The target is an FAD-binding PCMH-type domain-containing protein from Treponema.

Target sequence: MEFFMQSPQSMQERKKTQMPKSKTVFISKTLSDVFYHIKSVNEIQLLAGCTQLKKIQDKSVSLRMIPELNIIDKKERHIEFGSAVSIANMILLGGQKLPTVLAKALKSIGTEQIKNIATLGGNICAKDFKYTLWAPLLALNARLEIKNQNETLYVPFNKFTGIPEKHILTKVRIPLDEWEVEIFKRVGPSNTINELSASFAFLADTQRGMIAKIRIAFAGKVFFYSPEFENRIIGTRLPLSAKTIDDLIDSAKKIFVEQNKITDSELILKAQFLNLLRNAFEQLM

Starting minibinder sequence: GSEVEEFLKAARRVIKKFKEEKELAEYLGELDDEEVEILFGGFIDQLFDEAEAKSKDASELKALEKKRKEYRKARDELLEKAREIRERR

Folding the sequences together gives this model.
Amino acid sequence: MEFFMQSPQSMQERKKTQMPKSKTVFISKTLSDVFYHIKSVNEIQLLAGCTQLKKIQDKSVSLRMIPELNIIDKKERHIEFGSAVSIANMILLGGQKLPTVLAKALKSIGTEQIKNIATLGGNICAKDFKYTLWAPLLALNARLEIKNQNETLYVPFNKFTGIPEKHILTKVRIPLDEWEVEIFKRVGPSNTINELSASFAFLADTQRGMIAKIRIAFAGKVFFYSPEFENRIIGTRLPLSAKTIDDLIDSAKKIFVEQNKITDSELILKAQFLNLLRNAFEQLM
Amino acid sequence: GSEVEEFLKAARRVIKKFKEEKELAEYLGELDDEEVEILFGGFIDQLFDEAEAKSKDASELKALEKKRKEYRKARDELLEKAREIRERR
Repeated sequence: MEFFMQSPQSMQERKKTQMPKSKTVFISKTLSDVFYHIKSVNEIQLLAGCTQLKKIQDKSVSLRMIPELNIIDKKERHIEFGSAVSIANMILLGGQKLPTVLAKALKSIGTEQIKNIATLGGNICAKDFKYTLWAPLLALNARLEIKNQNETLYVPFNKFTGIPEKHILTKVRIPLDEWEVEIFKRVGPSNTINELSASFAFLADTQRGMIAKIRIAFAGKVFFYSPEFENRIIGTRLPLSAKTIDDLIDSAKKIFVEQNKITDSELILKAQFLNLLRNAFEQLM
Repeated sequence: GSEVEEFLKAARRVIKKFKEEKELAEYLGELDDEEVEILFGGFIDQLFDEAEAKSKDASELKALEKKRKEYRKARDELLEKAREIRERR
């Protein structure tokens, strides 16, 4: 009788207990297997690839074991990286072939532990902010290979607006053009990406006393990329005058304001961009 | 005008971040002196000068000057925290 009347506490425990939803992680070893899972499971999450994860979904597929996504292919005029390649392996195995602007960007990403885990695809496909590699990849004119079962898309990075439904990012092709001026600067906390974070890339090449090529990108919560601005600068005679630099900064300011909504941290990032850009132009005085 | 009002709203949010944002002092502790000057130096004051040039009346100018003083105080306090962090490293 005493045993029968025990356990008000166990009734409360049963009342509070809900079974957690099960989580399923598929480990795919082929790209075809990934496409099967993407087609078969609504809202499946890709791990170690195109996503920044705050919480693992009920179903996900790991990309880590897929050879095609882990390729590093060094050619004379370009280098290709699979999207699942870690930041650490891009540094280690890319070696002296890496453009300076890209090598500096990779080295600026987090701690050594973070570099071993973070991937090229994760950096590109993050949804909250444009991450550290955006500016150098824009400036270098990188191209993306994006696939589903039926098609392969080749997308210039300056046209990239997101991964189409049921597609995955598979490779990034990076031209190995030489540049006389290569400037990279990362702003924001070294171990995180937040609204204070951005990256700056400036590439310039000269010929016959004039600017022959120029690439300018700034990416984070704010964005600056303008082929029209770059085209205006091509043909400008060197050395740059202080007046020419002032005019270019004023033009860049107008473009920045047009491309961004400026409410709080964007004001800081605007000031940082314009100062970095001025300092970069001053190297051409 | 409305450009000055939007600037003042943005400045107020930045000042709040300087006072409240977790780990911002740790970020500044990572920076060298040139980087600190870029982020928190005279370039922000140039933006206040630009907003003053767009101001239409004395009320806006007074609001801008008050906000500039608040910014400088918040910046100085944040830089002192950052200096202390650098010294402990």

Every structure and binding outcome here comes from a prediction model, and none has been measured in an assay.

The first trial puts histidine in place of the binder's Arg13 and serine in place of Leu39. The arginine hydrogen-bonds to the backbone of target Thr263 and lies against Asp264, while the leucine grazes target Gln272. The calculation disfavors the pair. No reliable pose emerges, so lost reach at 13 and lost hydrophobic bulk at 39 are both only possible causes.

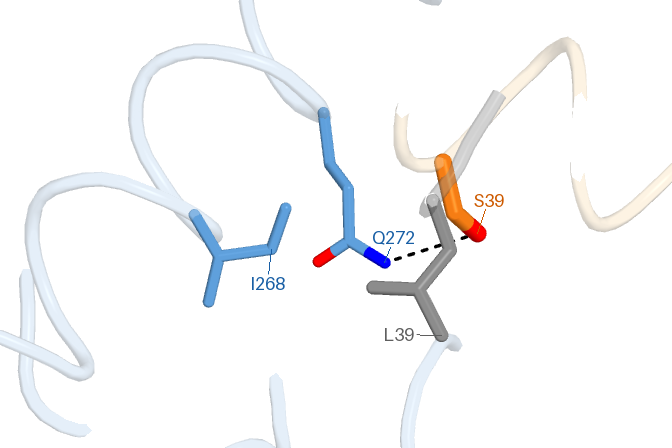
Serine in place of Leu39 near target Ile268 and Gln272, with the old side chain gray, the new one orange and the target's residues blue. Dashes in these pictures mark polar contacts in a single prediction; the description keeps to bonds found in a majority of the models.

Next comes glutamine in place of Tyr27, on the binder's second helix. The ring rests on target Val187, Gly188 and Pro189, with a hydrogen bond to the Gly188 backbone. Predicted affinity falls sharply, and the model cannot place the binder with confidence. Glutamine can hydrogen-bond too, but probably cannot replace a flat ring against this glycine and proline.

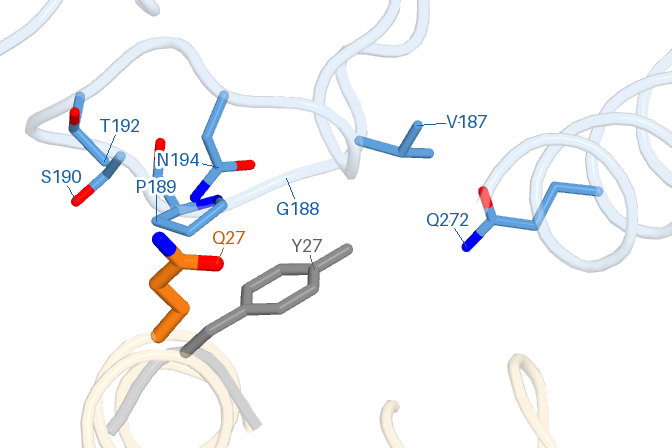
Glutamine in place of Tyr27, overlaid on the earlier pose, beside target Val187, Gly188 and Pro189.

The third trial combines asparagine in place of Leu39 with tyrosine in place of Phe43, which packs against target Ala271 and Leu274. This is a much poorer predicted binder, with no dependable pose. Both swaps add polarity, and we cannot separate their effects.

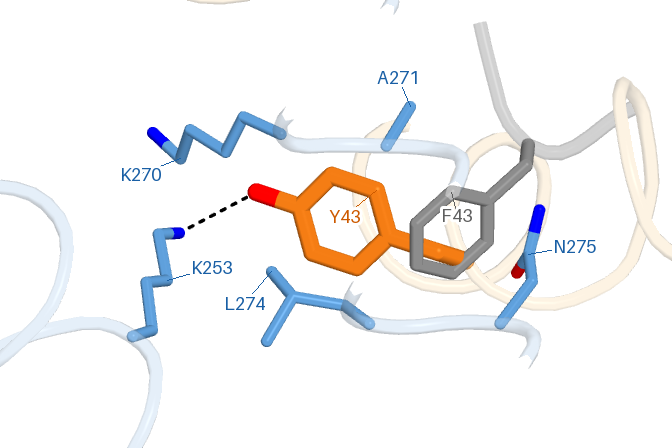
Tyrosine in place of Phe43, near target Ala271, Leu274 and Asn275.

Now take aspartate in place of Glu35, which forms a salt bridge with target Lys185, and tyrosine in place of Leu47, which leans on target Leu267. Predicted affinity rises, and this becomes the working design. Asp35 keeps the bridge, while Tyr47 only brushes target Leu267 and Lys270. The pose shifts: binder Phe7 trades Leu267 for Ile268, Ala10 joins it there, and Arg13 exchanges its Thr263 hydrogen bond for a salt bridge with Asp264. Binder Glu21 also escapes the like charge of target Glu195. This reseating may explain the gain, though neither swap can claim it alone.

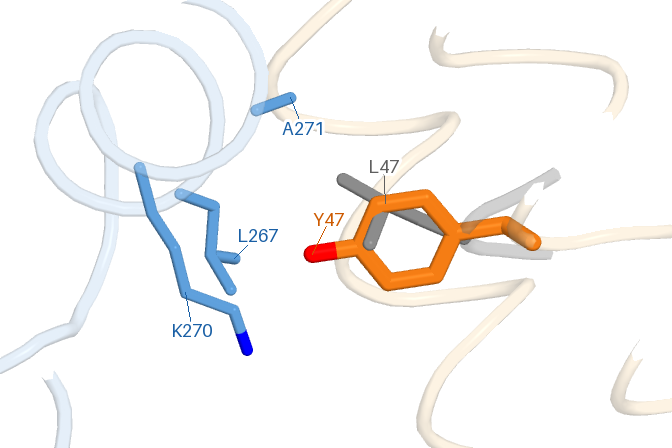
Tyrosine in place of Leu47, beside target Leu267, Lys270 and Ala271.

The fifth trial has leucine in place of Val14, glutamine in place of Ile38 and asparagine in place of Leu39. Val14 touches target Leu196 and Ile268. Ile38 covers target Asn275, Leu276 and Asn279, Leu39 covers Gln272 and Leu276, and their backbones hydrogen-bond to Asn275 and Gln272 respectively. The result is a poorer predicted binder. In a shifted pose, Leu14 exchanges Leu196 for Asp264, Gln38 hardly reaches Asn275, and Asn39 retains only its packing on Gln272. Uncovering the nonpolar Leu276 and losing those backbone bonds plausibly contribute.

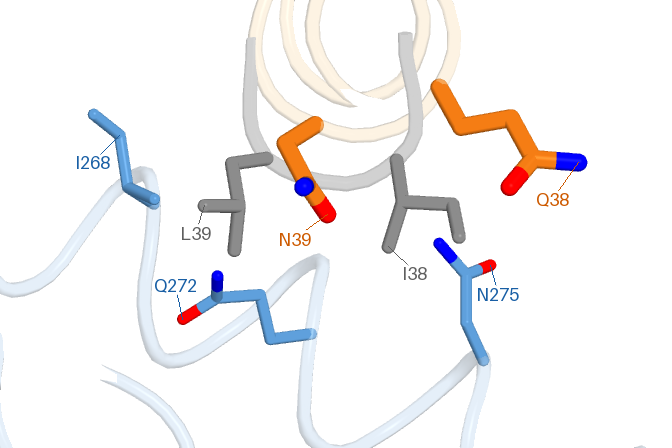
Asparagine in place of Leu39 and glutamine in place of Ile38, with the old binder overlaid on the new pose, near target Ile268, Gln272 and Asn275.

We return to tyrosine in place of Phe43, this time alone, where the phenylalanine now contacts target Ala271 and Asn275. The calculation favors it, and the working design takes it up. Tyr43 packs against Ala271 and Leu274, and its backbone hydrogen-bonds to Asn275, suggesting a better-seated ring. That casts suspicion on Asn39 in the third trial, although the surrounding design has changed since.

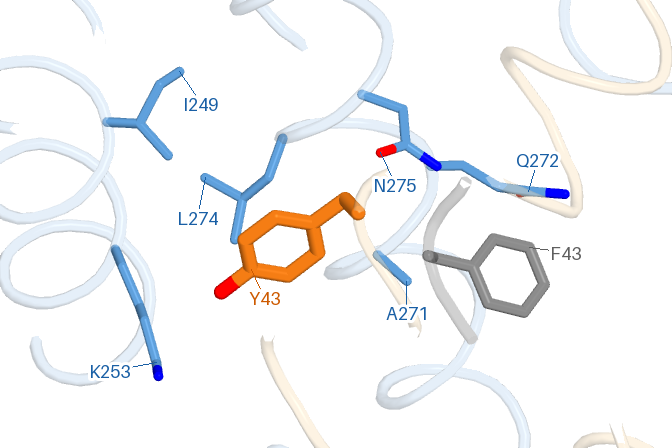
Tyrosine in place of Phe43, among target Lys253, Ala271, Leu274 and Asn275.

The seventh trial pairs threonine in place of Ile38, still on target Asn275 and Leu276, with lysine in place of Gln46, a hydrogen-bond partner of target Asp250. Predicted affinity drops steeply, leaving no trustworthy pose. Lysine might seem to suit an aspartate, but target Lys253 is nearby and could repel it. Either swap could be responsible.

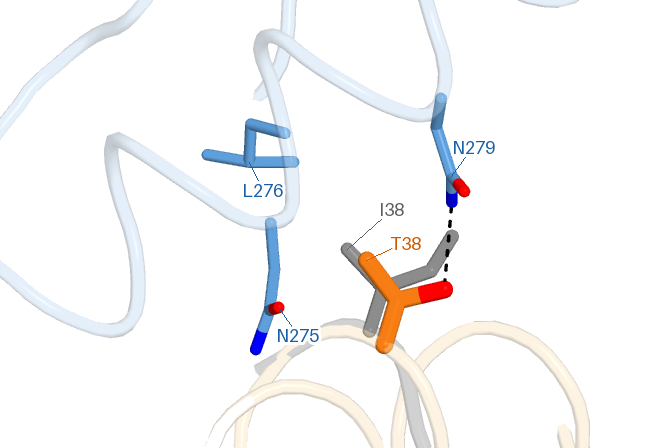
Threonine in place of Ile38, beside target Asn275, Leu276 and Asn279.

Then we have asparagine in place of Glu37, which only skims target Asn275. Predicted affinity is essentially unchanged, and the working design keeps its glutamate. Asn37 has no lasting contact with the target, so this position seems peripheral.

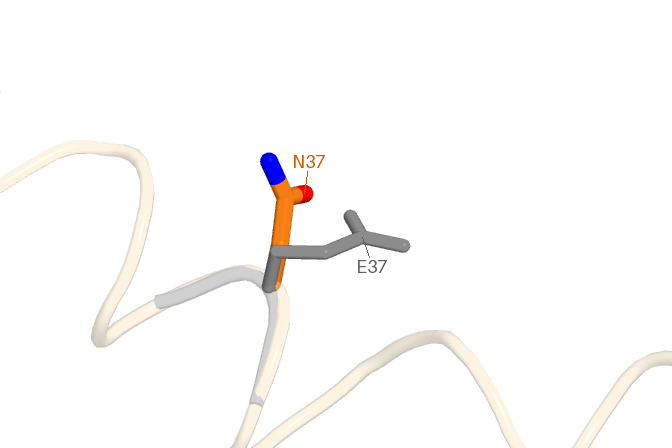
Asparagine in place of Glu37, with no target residue close enough to draw.

The ninth trial brings aspartate in place of Glu6, glutamate in place of Ala11 and serine in place of Glu23. The first two positions lightly touch target Leu267 and Ile268 respectively, and Glu23 rests on target Pro189. The calculation strongly disfavors the set and settles on no clear pose. A charge beside the hydrophobic Ile268 could be costly, as could reduced cover for Pro189.

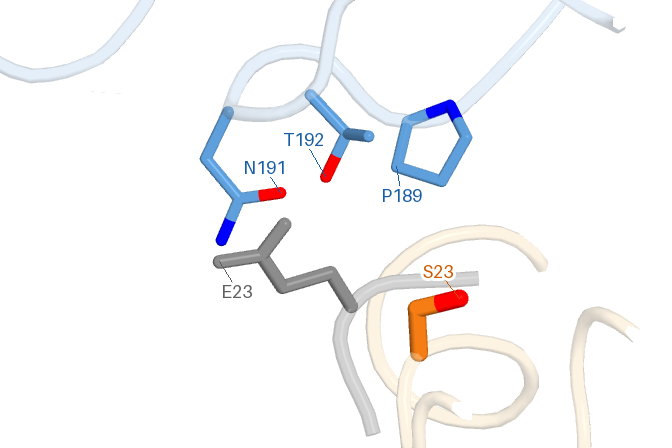
Serine in place of Glu23, near target Pro189, Asn191 and Thr192.

Consider next tyrosine in place of Phe18, threonine in place of Ile44 and valine in place of Ile85. Phe18 grazes target Leu196, and neither isoleucine has a steady target contact. This is a better predicted binder, and all three swaps enter the working design. Tyr18 now brushes target Val187 and Gly188 as well, while Thr44 and Val85 remain out of contact. Such faint changes do not really explain the gain.

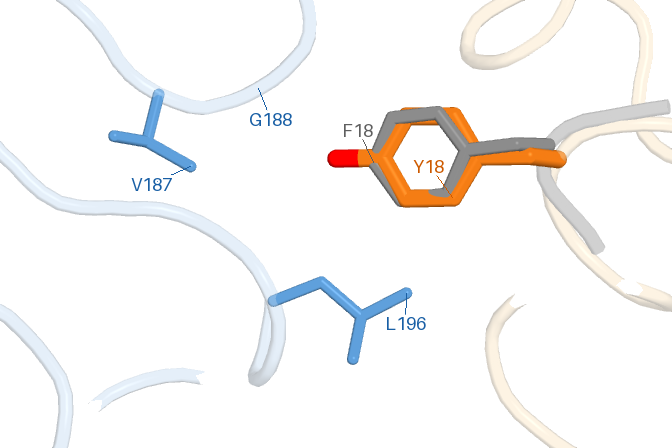
Tyrosine in place of Phe18, near target Val187, Gly188 and Leu196.

The eleventh trial puts tyrosine in place of Phe7, leucine in place of Tyr27 and aspartate in place of Tyr47. Phe7 sits on target Ile268, and Tyr47 skims Leu267, Lys270 and Ala271. Tyr27 covers target Val187 through Pro189 and now hydrogen-bonds to the Arg186 backbone. Predicted affinity falls a long way, and the pose becomes uncertain. Leucine offers neither ring nor hydroxyl, though added polarity at 7 and 47 may also hurt.

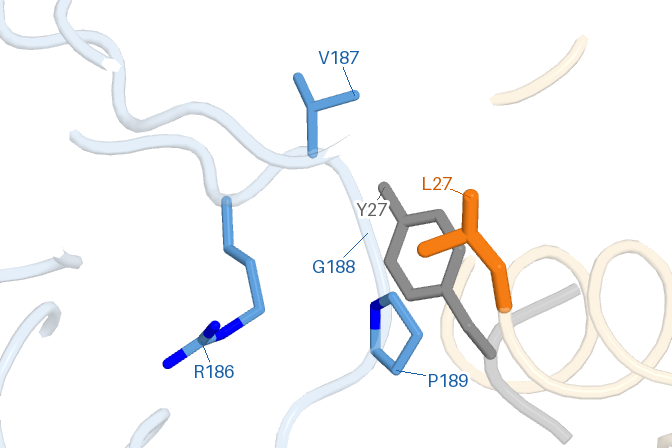
Leucine in place of Tyr27, overlaid on the earlier pose, along target Arg186 through Pro189.

The next combination is arginine in place of Tyr27, alanine in place of Leu39 and arginine in place of Tyr43. Tyr27 and Leu39 hold their familiar target contacts, around Pro189 and Leu276, while Tyr43 here lightly meets Ala271 and Asn275. The variant is heavily disfavored by the calculation, with no convincing pose. Flexible, charged chains probably stand in poorly for the rings, and alanine removes bulk, but the effects are entangled.

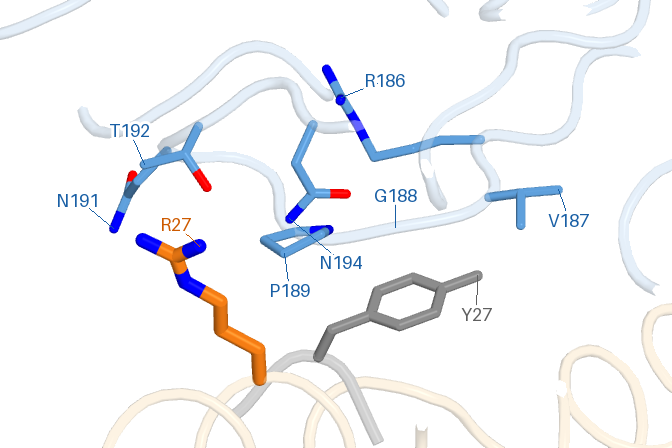
Arginine in place of Tyr27, overlaid on the earlier pose, near target Arg186, Val187, Gly188 and Pro189.

The thirteenth trial joins phenylalanine in place of Ile15, which has no steady target contact, with threonine in place of Ile38, which spans target Asn275, Leu276 and Asn279. Predicted affinity rises, and both swaps pass into the working design. Phe15 stays clear of the target. Thr38 gives up Asn279 but keeps the other contacts, including its backbone hydrogen bond. Binder Gly41 gains a backbone bond to Asn275, and Val14 reaches target Ser265. Threonine, branched like isoleucine but smaller, may allow a closer fit, though Phe15 could act through the fold. Lys46 now looks the likelier problem in the seventh trial.

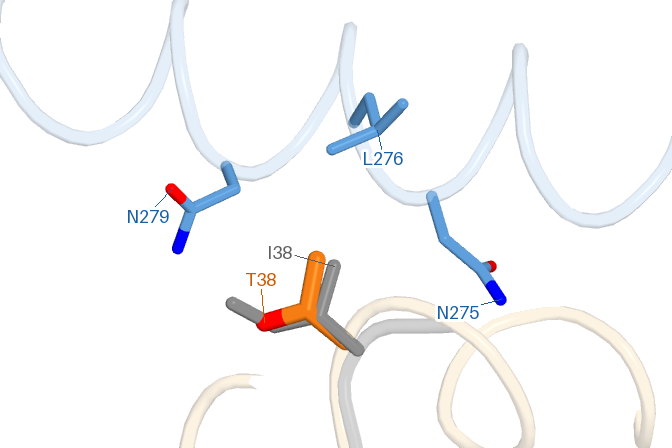
Threonine in place of Ile38, next to target Asn275, Leu276 and Asn279.

Now we try proline in place of Asp35, the partner of target Lys185, and phenylalanine in place of Tyr43, which packs on target Leu274 and bonds through its backbone to Asn275. Out comes a far poorer predicted binder, without a credible pose. Proline cannot form the salt bridge and may distort its helix, while phenylalanine reverses an earlier gain, so both may contribute.

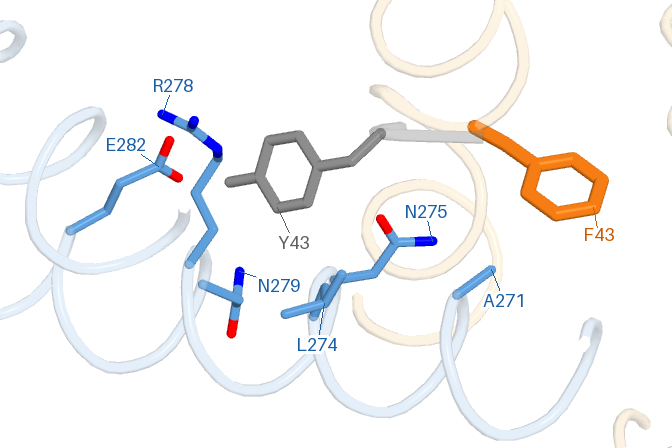
Phenylalanine in place of Tyr43, overlaid on the earlier pose, near target Ala271, Leu274 and Asn275.

The fifteenth trial has asparagine in place of Tyr18 and phenylalanine in place of Leu39. Tyr18 lightly touches target Val187, Gly188, Leu196 and Gln272, while Leu39 packs on Leu276 and bonds through its backbone to Gln272. The calculation goes strongly against this pair and yields no reliable pose. Asparagine may leave a gap, and phenylalanine may fit badly where leucine sat.

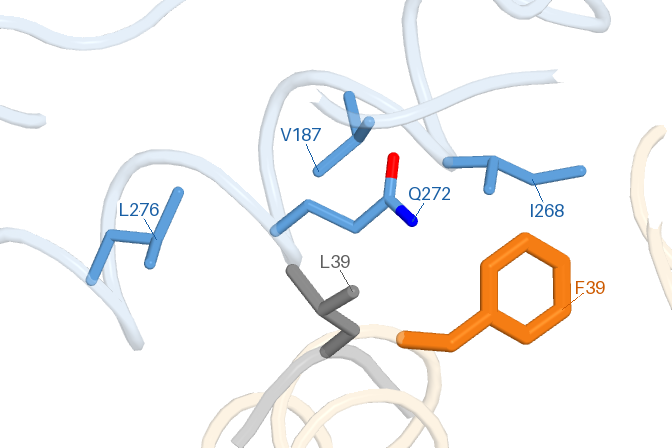
Phenylalanine in place of Leu39, among target Val187, Ile268, Gln272 and Leu276.

The best design overall is therefore the one from the thirteenth trial, a far better predicted binder than the start, with a confidently modelled interface. It carries Phe15, Tyr18, Asp35, Thr38, Tyr43, Thr44, Tyr47 and Val85.

Final sequence: GSEVEEFLKAARRVFKKYKEEKELAEYLGELDDEDVETLFGGYTDQYFDEAEAKSKDASELKALEKKRKEYRKARDELLEKAREVRERR

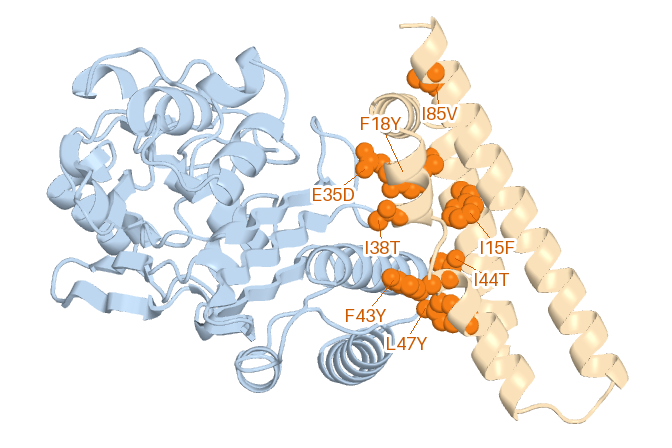
The whole final complex, with the target pale blue, the binder pale orange and the side chains that differ from the start as orange spheres.

So what does this target want? The predictions favor tyrosine at binder position 27, against target Arg186 through Pro189, and tyrosine at 43, against Leu274. They favor leucine at 39 and a branched residue at 38, threonine in the best design, over target Leu276, with backbone hydrogen bonds to Gln272 and Asn275. In the model, nonpolar binder residues at 7, 10, 14 and 24 cover target Ile268 and Leu196. Complementary charges complete the interface: binder Arg13 and Lys17 with target Glu195, Arg13 also with Asp264, Asp35 with Lys185, and Glu50 with Lys253.

The predictions argue most directly against giving up the ring at 27. With less certainty, since these swaps came in groups, they also disfavor smaller, polar or bulkier replacements for Leu39, new charges at 11, 43, 46 or 47, and proline in place of the acid at 35.